# Editing a nanobody against a molybdopterin synthase subunit

The target was the molybdopterin synthase sulfur carrier subunit from Aliicoccus persicus.

Target sequence: MKVLLFAGLKQKVGREFIDIPVEQSLEVSALRENIEEIAPTLNGEVYMVAVNENFVRADYRVQKEDTVALIPPVSGG

Starting nanobody, numbered sequentially along the chain: QVQLQESGGGLVQAGGSLRLSCAASGSISSHNVRTWYRQAPGKQREWVATMWGPDLIDYASSVEGRFTLSRDNAKNTVYLQMNSLKPEDTAVYYCNLYQKGTDYWGQGTQVTVSS

Structure prediction before any mutation:
């Protein structure tokens, strides 16, 4: 599953996405752990998880076929 | 099944403009991700820009301010408006569509910027 990185998150990781192996599904909390294991530069960063263009909470269950992005919080505007 | 058709490439002088198109056909999810990459001869493929939804657009620093990504959802087509072109923008430009765990690629369109 591709996890897209937006804005400054790309610079911190050095890539536009991260590949996370997902067999069928997993909770967002587990997804965050897997992401930060593969990309430790994201440890301690504040970001939201969007699944199919909707922000989701830690207990949301992501399916293998979903599109997923990490989005830094809005700074104002 | 998804098929992508790129168009709009060509030869242009430095400082000029081109608009690339990537039309998608087949079973297209409303949550598809549209990305442009480019590859110059002898170099690795380079990420250019990504669009996911109307408000989630991001650009490589090398093209930001010069390239604009837009889309027409009714036609399942994305556009890459390339302004202030430089010789280093010379490459084959590839569009990508990602949905449901699968990447789909176009054949590429050549952009050549002469000095």
């Amino acid at each position: 599953m591709k996890v897209l990185l937006f804005a400054g998150l790309k610079q911190k990781v050095g890539r536009e996405f991260i590949d996370i192996p997902v067999e069928q599904s997993l909770e967002v909390s587990a997804l965050r752990e897997n992401i930060e294991e593969i990309a430790p530069t994201l440890n301690g960063e504040v970001y939201m998880v969007a699944v199919n263009e909707n922000f989701v909470r830690a207990d949301y269950r992501v399916q293998k076929e979903d599109t997923v992005a990490l989005i830094p919080p809005v700074s104002g505007g | 099944q998804v098929q992508l058709q790129e168009s709009g490439g060509g030869l242009v002088q430095a400082g000029g403009s081109l608009r690339l198109s990537c039309a998608a056909s087949g079973s297209i999810s409303s949550h598809n991700v549209r990305t442009w990459y480019r590859q110059a001869p002898g170099k690795q493929r380079e990420w250019v820009a990504t669009m996911w939804g109307p408000d989630l657009i991001d650009y490589a620093s090398s093209v930001e301010g010069r390239f604009t990504l837009s889309r027409d959802n009714a036609k399942n087509t994305v556009y890459l408006q390339m302004n202030s072109l430089k010789p280093e923008d010379t490459a084959v430009y590839y569009c990508n569509l990602y949905q449901k765990g699968t990447d789909y690629w176009g054949q590429g369109t050549q952009v050549t910027v002469s000095s």

All structures and changes in binding described here came from computer predictions, with nothing measured in the lab.

## D58K and Y98N

The first candidate combined D58K in CDR2 with Y98N in CDR3. The binder's D58 had formed a salt bridge with target K10, hydrogen-bonded to the backbone of target A7 and rested against target F6. Its Y98 had hydrogen-bonded to the backbone of target K2 and touched target K2 and T67.

The modelled interaction became much weaker, and no reliable binding arrangement emerged. A lysine facing target K10 may have been repelled, but either edit could have been responsible. The starting nanobody remained the parent sequence.

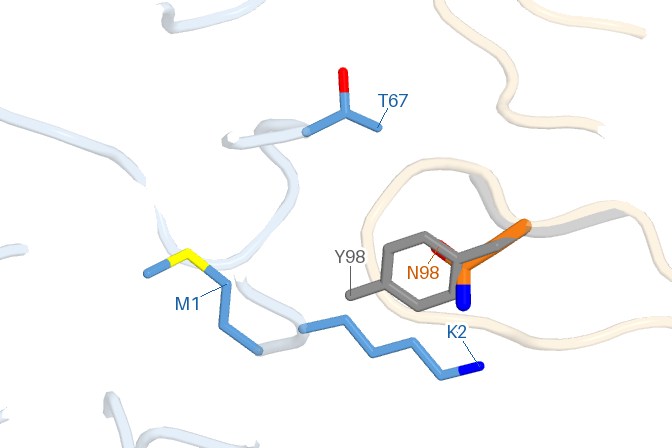
Y98N overlaid on the parent's pose near target M1, K2 and T67, with the old side chain gray, the new one orange and target residues blue. Only one of the repeated predictions is pictured each time, with dashes for its possible hydrogen bonds; only those that persist from model to model count as bonds in the text.

## D103Y

In CDR3, D103Y replaced an aspartate that paired with target K2. Predicted binding weakened sharply, and the edit was dropped. The candidate could not be placed with confidence, perhaps because tyrosine is bulky and has no charge to offer the lysine.

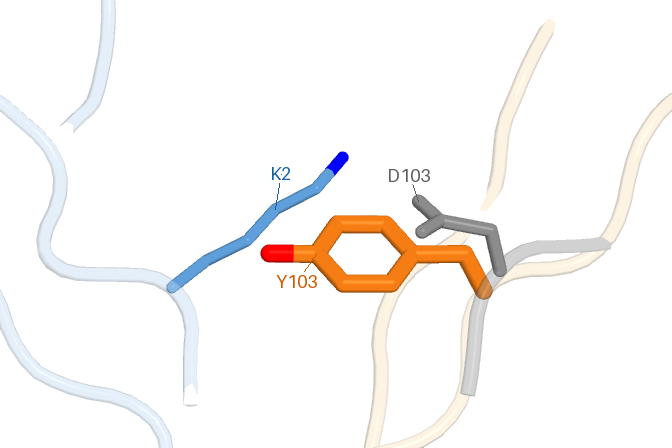
D103Y overlaid on the parent's pose beside target K2.

## W52L and L56F

Two CDR2 edits came together, W52L and L56F. The binder's W52 had covered target F6, A50, N52, E53, T67, V68 and A69, with a hydrogen bond to T67. Its L56 had touched target F6 and I71.

The modelled interaction grew stronger, and this candidate became the parent sequence. L52 reached only target E53 and T67, while F56 kept the leucine's contacts and added target A50, E53 and F55. Moving the aromatic ring may have suited this largely hydrophobic patch, although neither edit could be credited alone.

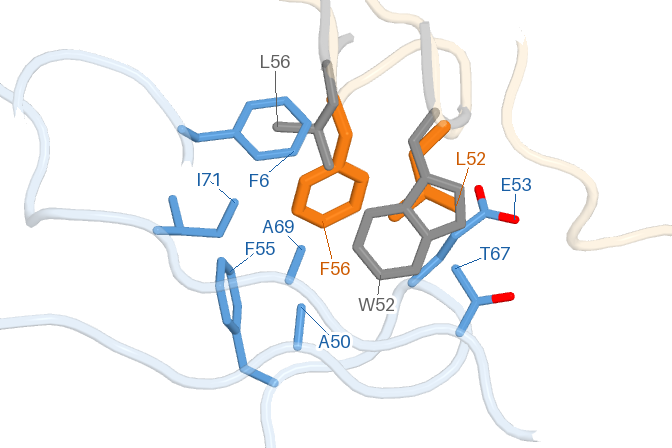
W52L and L56F among target F6, A50, E53, F55, T67, A69 and I71.

## H31F and K100M

This candidate paired H31F in CDR1 with K100M in CDR3. The binder's H31 had touched target N52 and hydrogen-bonded to target E53 and, through its own backbone, to target T67. Its K100 had lain against target E65.

The result was a weaker modelled interaction, so neither edit was kept. F31 lost the hydrogen bond to target E53, and M100 only grazed target E65. Both edits put a nonpolar group beside a glutamate, and either could have been costly.

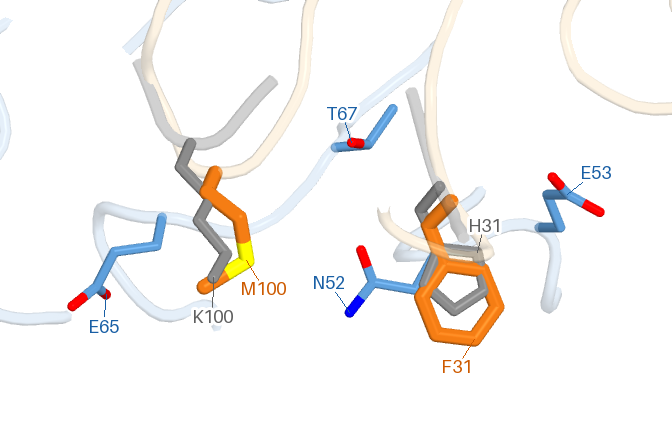
H31F and K100M with target N52, E53, E65 and T67.

## D58E

D58E lengthened the acidic side chain that met target F6, A7 and K10. Predicted binding weakened, and aspartate stayed. Glutamate preserved all three contacts, though the binder's F56 slipped off target A50. The contacts offered no clear explanation, but the extra methylene may have fitted less comfortably.

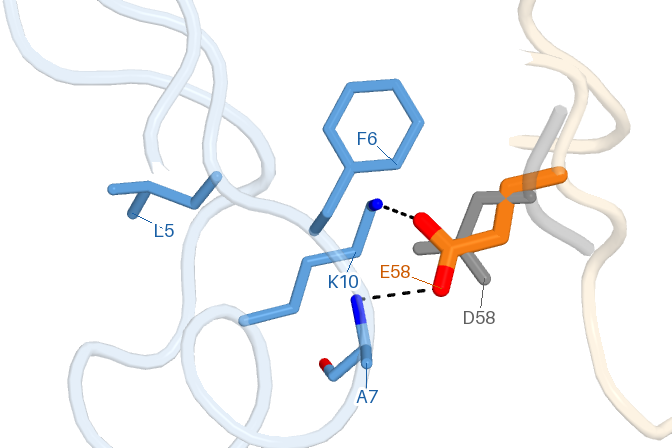
D58E beside target L5, F6, A7 and K10.

## F56I

F56I put a branched aliphatic side chain in place of the ring touching target F6, A50, E53, F55 and I71. The candidate was predicted to bind more weakly and was set aside. Isoleucine missed target A50 and F55, and the binder's H31 lost its hydrogen bond to target E53. The broader ring probably covered the patch better.

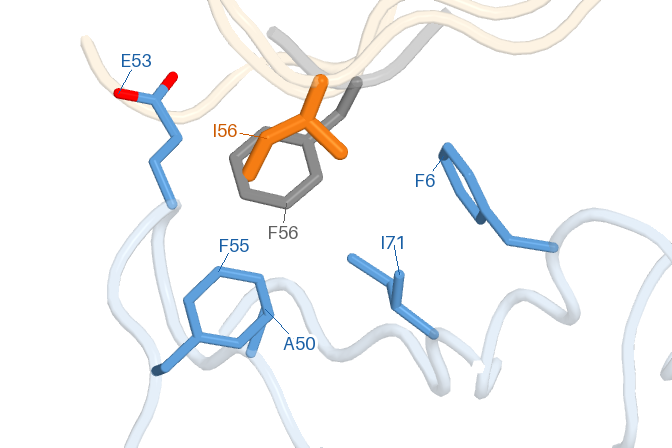
F56I among target F6, A50, E53, F55 and I71.

## D58S

D58S exchanged the carboxylate facing target A7 and K10 for a hydroxyl. The modelled interaction weakened, leaving the parent sequence unchanged. Serine still touched target F6 but made neither the backbone hydrogen bond nor the salt bridge. Taken with D58E, this suggested that both charge and length mattered.

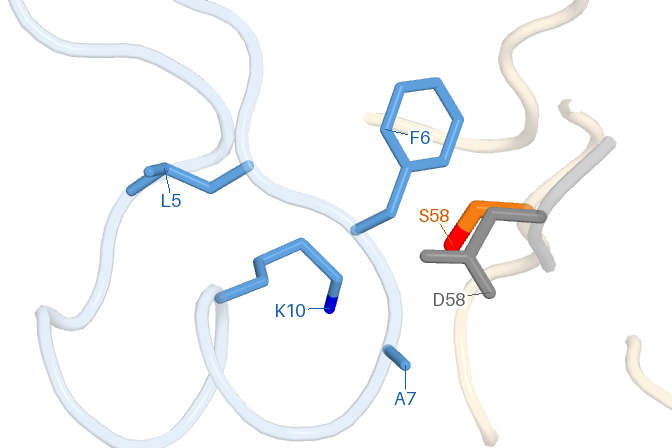
D58S beside target L5, F6, A7 and K10.

## D58N and Y98F

D58N neutralized the partner of target K10, while Y98F removed the hydroxyl from the tyrosine hydrogen-bonded to the backbone of target K2. Together they made the modelled interaction far weaker and were discarded. No dependable pose was found. Despite their similar shapes, the replacements may have undone two polar anchors at once, and their effects could not be separated.

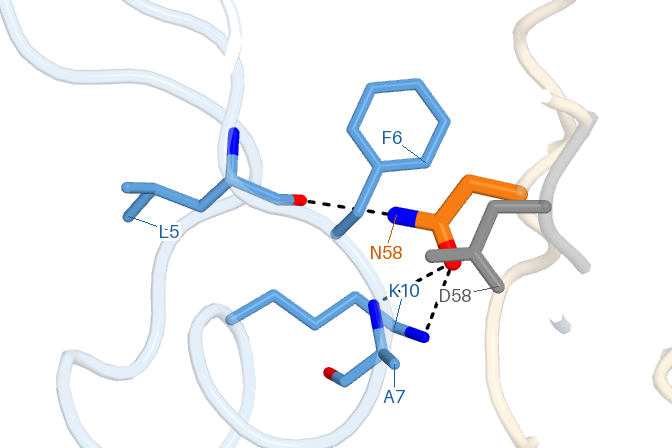
D58N near target L5, F6, A7 and K10.

## P54Y

P54Y changed a CDR2 proline that only brushed target E53. Predicted binding strengthened, and the edit entered the parent sequence. Tyrosine was just as peripheral, and the binder's F56 lost touch with target A50, so the contacts did not explain the gain. Removing proline may have let the loop settle differently.

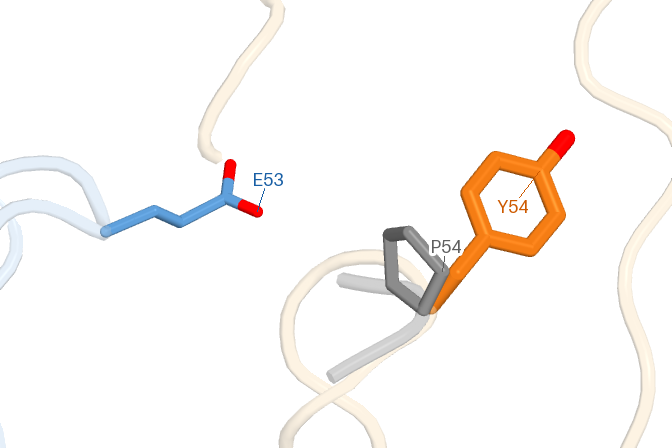
P54Y near target E53.

## D103N

D103N converted the aspartate paired with target K2 into its amide. A weaker modelled interaction followed, and D103 was retained. Asparagine made a hydrogen bond to the lysine in place of the salt bridge. With size nearly unchanged, the missing charge was the likely cause.

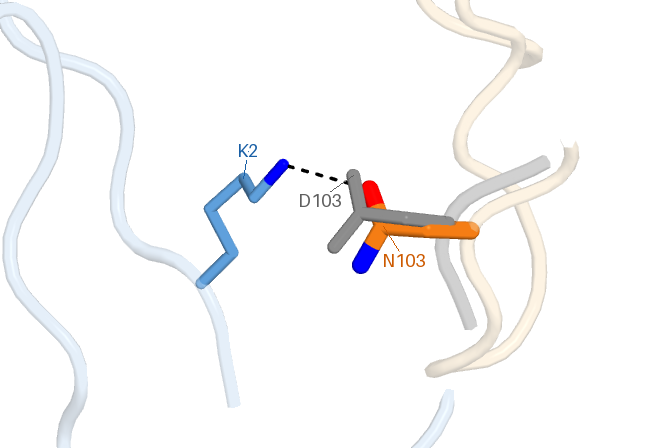
D103N beside target K2.

## K100R

K100R substituted one basic residue for another against target E65. The modelled interaction was essentially unchanged, and the parent sequence kept lysine. Arginine made the same contact, suggesting that either long, positive side chain served.

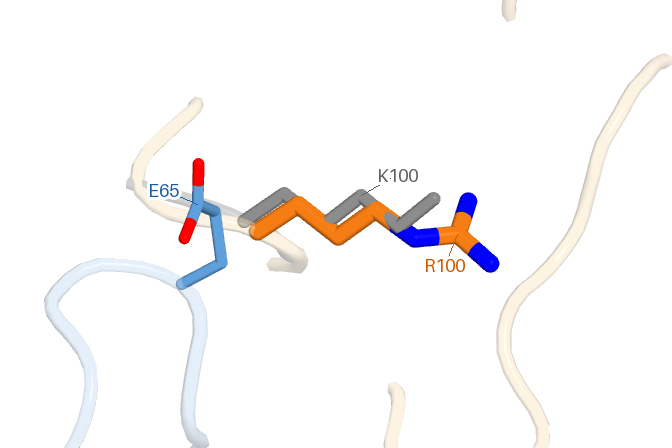
K100R beside target E65.

## D55S

D55S altered a CDR2 aspartate with no consistent target contact. This candidate bound more strongly in the model and became the parent sequence. Serine touched and hydrogen-bonded to target E53, and the binder's F56 regained target A50. The edit probably helped by replacing a negative charge near the glutamate with a small hydrogen-bond donor.

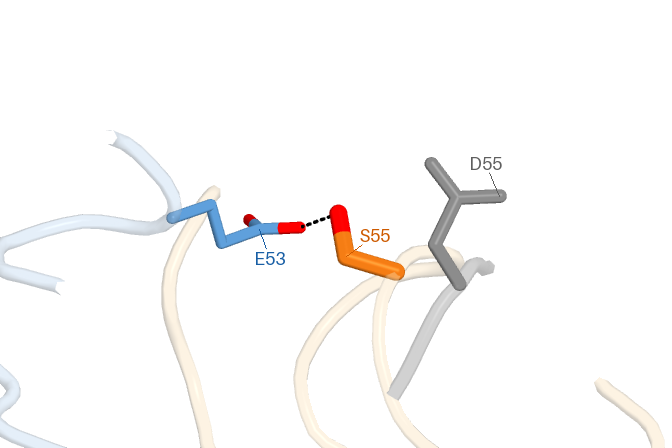
D55S beside target E53.

## Y98R

Y98R replaced the tyrosine that lay along target K2 and hydrogen-bonded to its backbone. The modelled interaction weakened greatly, and the edit was not carried forward. Arginine still touched the lysine, but it lost the hydrogen bond and brought two positive charges together. Both changes plausibly contributed.

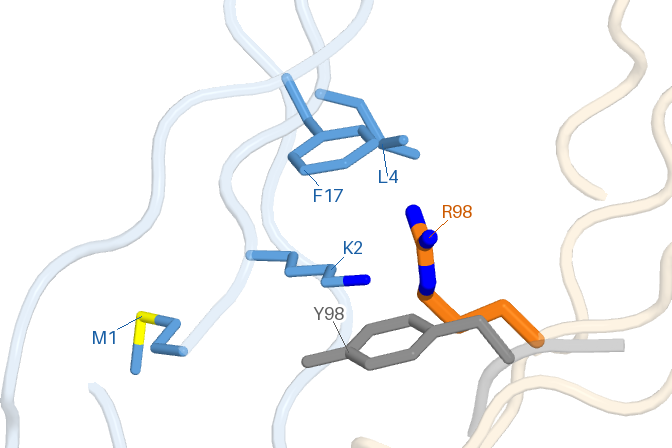
Y98R among target M1, K2, L4 and F17.

## S30R

In CDR1, S30R changed a serine that scarcely reached target E53. The predicted interaction strengthened, so arginine joined the parent sequence. It made no firmer contact itself, but the binder's L52 now touched target F6, and the backbones of its Y54 and S55 hydrogen-bonded to target E53. The benefit may have been indirect, through the seating of CDR2 or longer-range attraction to the glutamate.

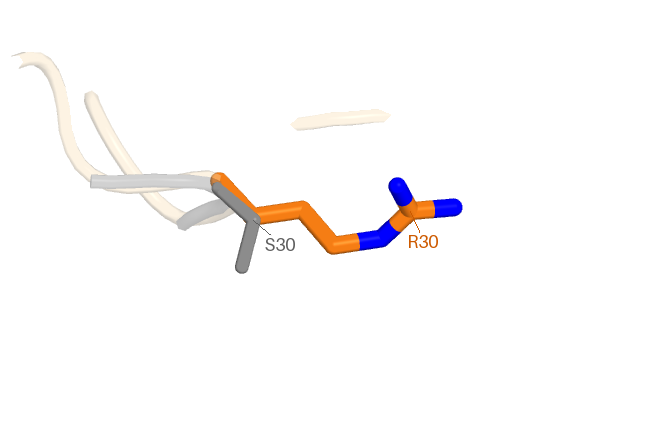
S30R, with no target residue near enough to be drawn.

## R30S and D58G

R30S restored serine at the fringe of target E53, and D58G removed the side chain that met target F6, A7 and K10. Predicted binding became much weaker, and both edits were dropped.

Glycine barely met target F6 and lost the two polar contacts. The binder's T50 moved against target F6, but the three contacts gained with R30 disappeared. Since the earlier S30 parent had been only moderately weaker, D58G probably added to the loss.

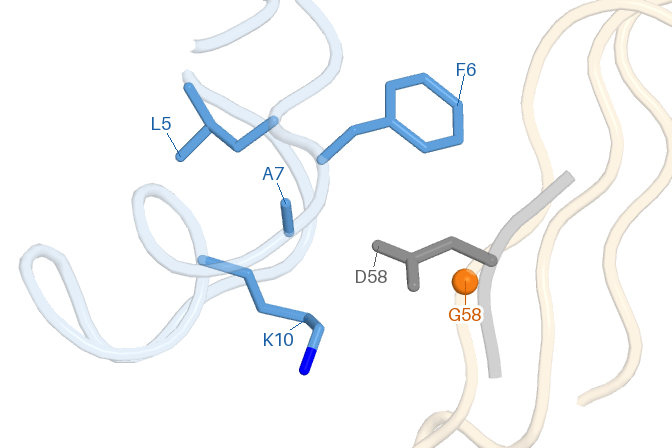
D58G beside target L5, F6, A7 and K10.

## L52H

L52H placed a polar ring where leucine touched target F6, E53 and T67. The modelled interaction was far weaker, so leucine stayed. Histidine kept those contacts and added target L4, while the binder's H31 gained a hydrogen bond to the backbone of target N52. These additions did not explain the loss, though burying a polar ring against target L4 and F6 may have been unfavorable.

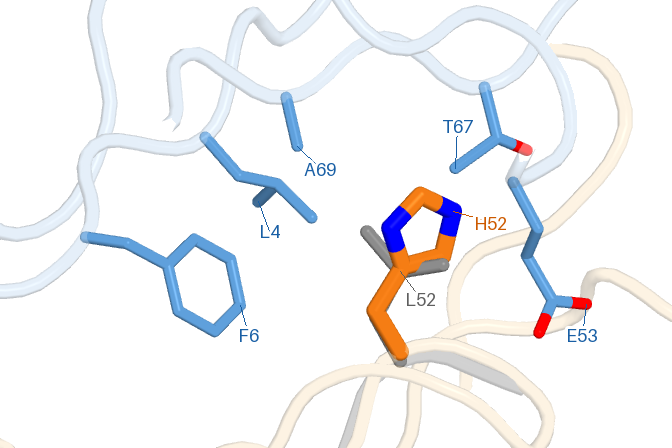
L52H among target L4, F6, E53, T67 and A69.

## G53L

G53L added a side chain to a CDR2 glycine that only skimmed target E53. Predicted binding weakened steeply, and glycine was retained. Leucine pressed against the glutamate, but the binder's Y54 and S55 lost their backbone hydrogen bonds to it, and its L52 left target F6. The loop probably needed glycine's small size or flexibility.

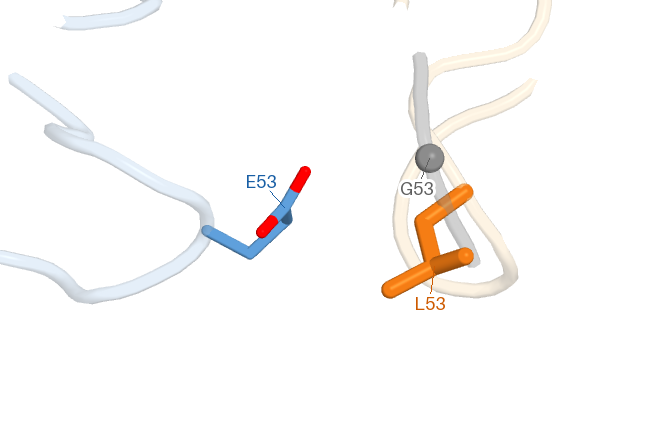
G53L beside target E53.

## H31Y

H31Y enlarged the residue that touched target N52 and hydrogen-bonded to target E53 and T67. The candidate's modelled interaction was much weaker, and the parent sequence stood. Tyrosine kept the packing and the backbone bond to target T67 but, like phenylalanine earlier, made no hydrogen bond to target E53. The binder's S55 also lost its backbone bond to that glutamate. Histidine's compact ring seemed better placed to donate there.

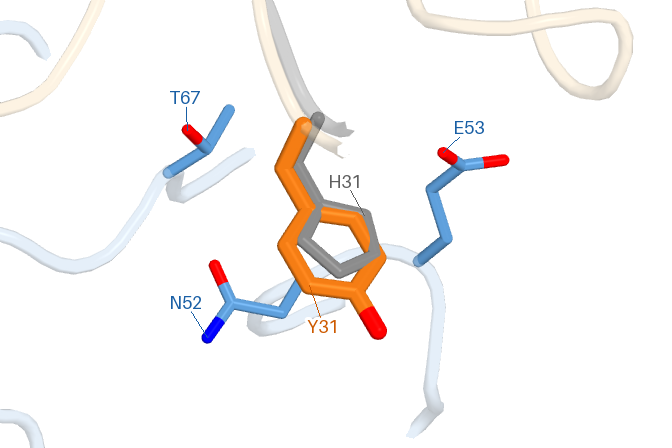
H31Y with target N52, E53 and T67.

## The resulting design

The best design carried S30R, W52L, P54Y, D55S and L56F. Its modelled interaction was far stronger than that of the starting nanobody, and its interface was predicted with confidence.

Final sequence: QVQLQESGGGLVQAGGSLRLSCAASGSISRHNVRTWYRQAPGKQREWVATMLGYSFIDYASSVEGRFTLSRDNAKNTVYLQMNSLKPEDTAVYYCNLYQKGTDYWGQGTQVTVSS

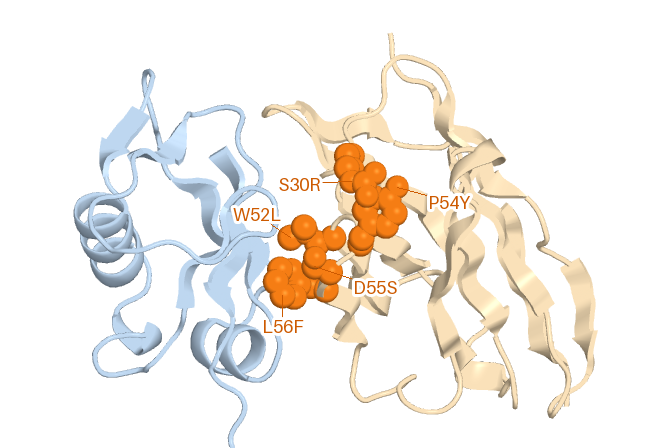
The final complex, with the target pale blue, the binder pale orange and the side chains that differ from the start shown as orange spheres.

## What the target wants from a binder

The predictions favored an aspartate facing each of two target lysines, with binder D58 at K10 and binder D103 at K2. Neutral replacements fared worse at both positions, as did the longer glutamate at 58. Target K2 also favored the binder's Y98, which bonded to its backbone, over a positively charged arginine.

On the hydrophobic patch around target F6, A50, F55 and I71, the predictions favored phenylalanine at binder position 56 and leucine rather than histidine at 52. Around target E53, they favored hydrogen-bond donors from the binder's H31, S55 and CDR2 backbone. Larger side chains at binder positions 31 and 53, and an acid at 55, were best avoided.

At the margins, the binder's R30 and Y54 improved predicted binding with little side-chain contact, and position 100 accepted lysine or arginine beside target E65. The binder's V33 against target L4, Y37 against target E16, and W47 against target K10 and E16 completed the interface, but their preferences were never tested.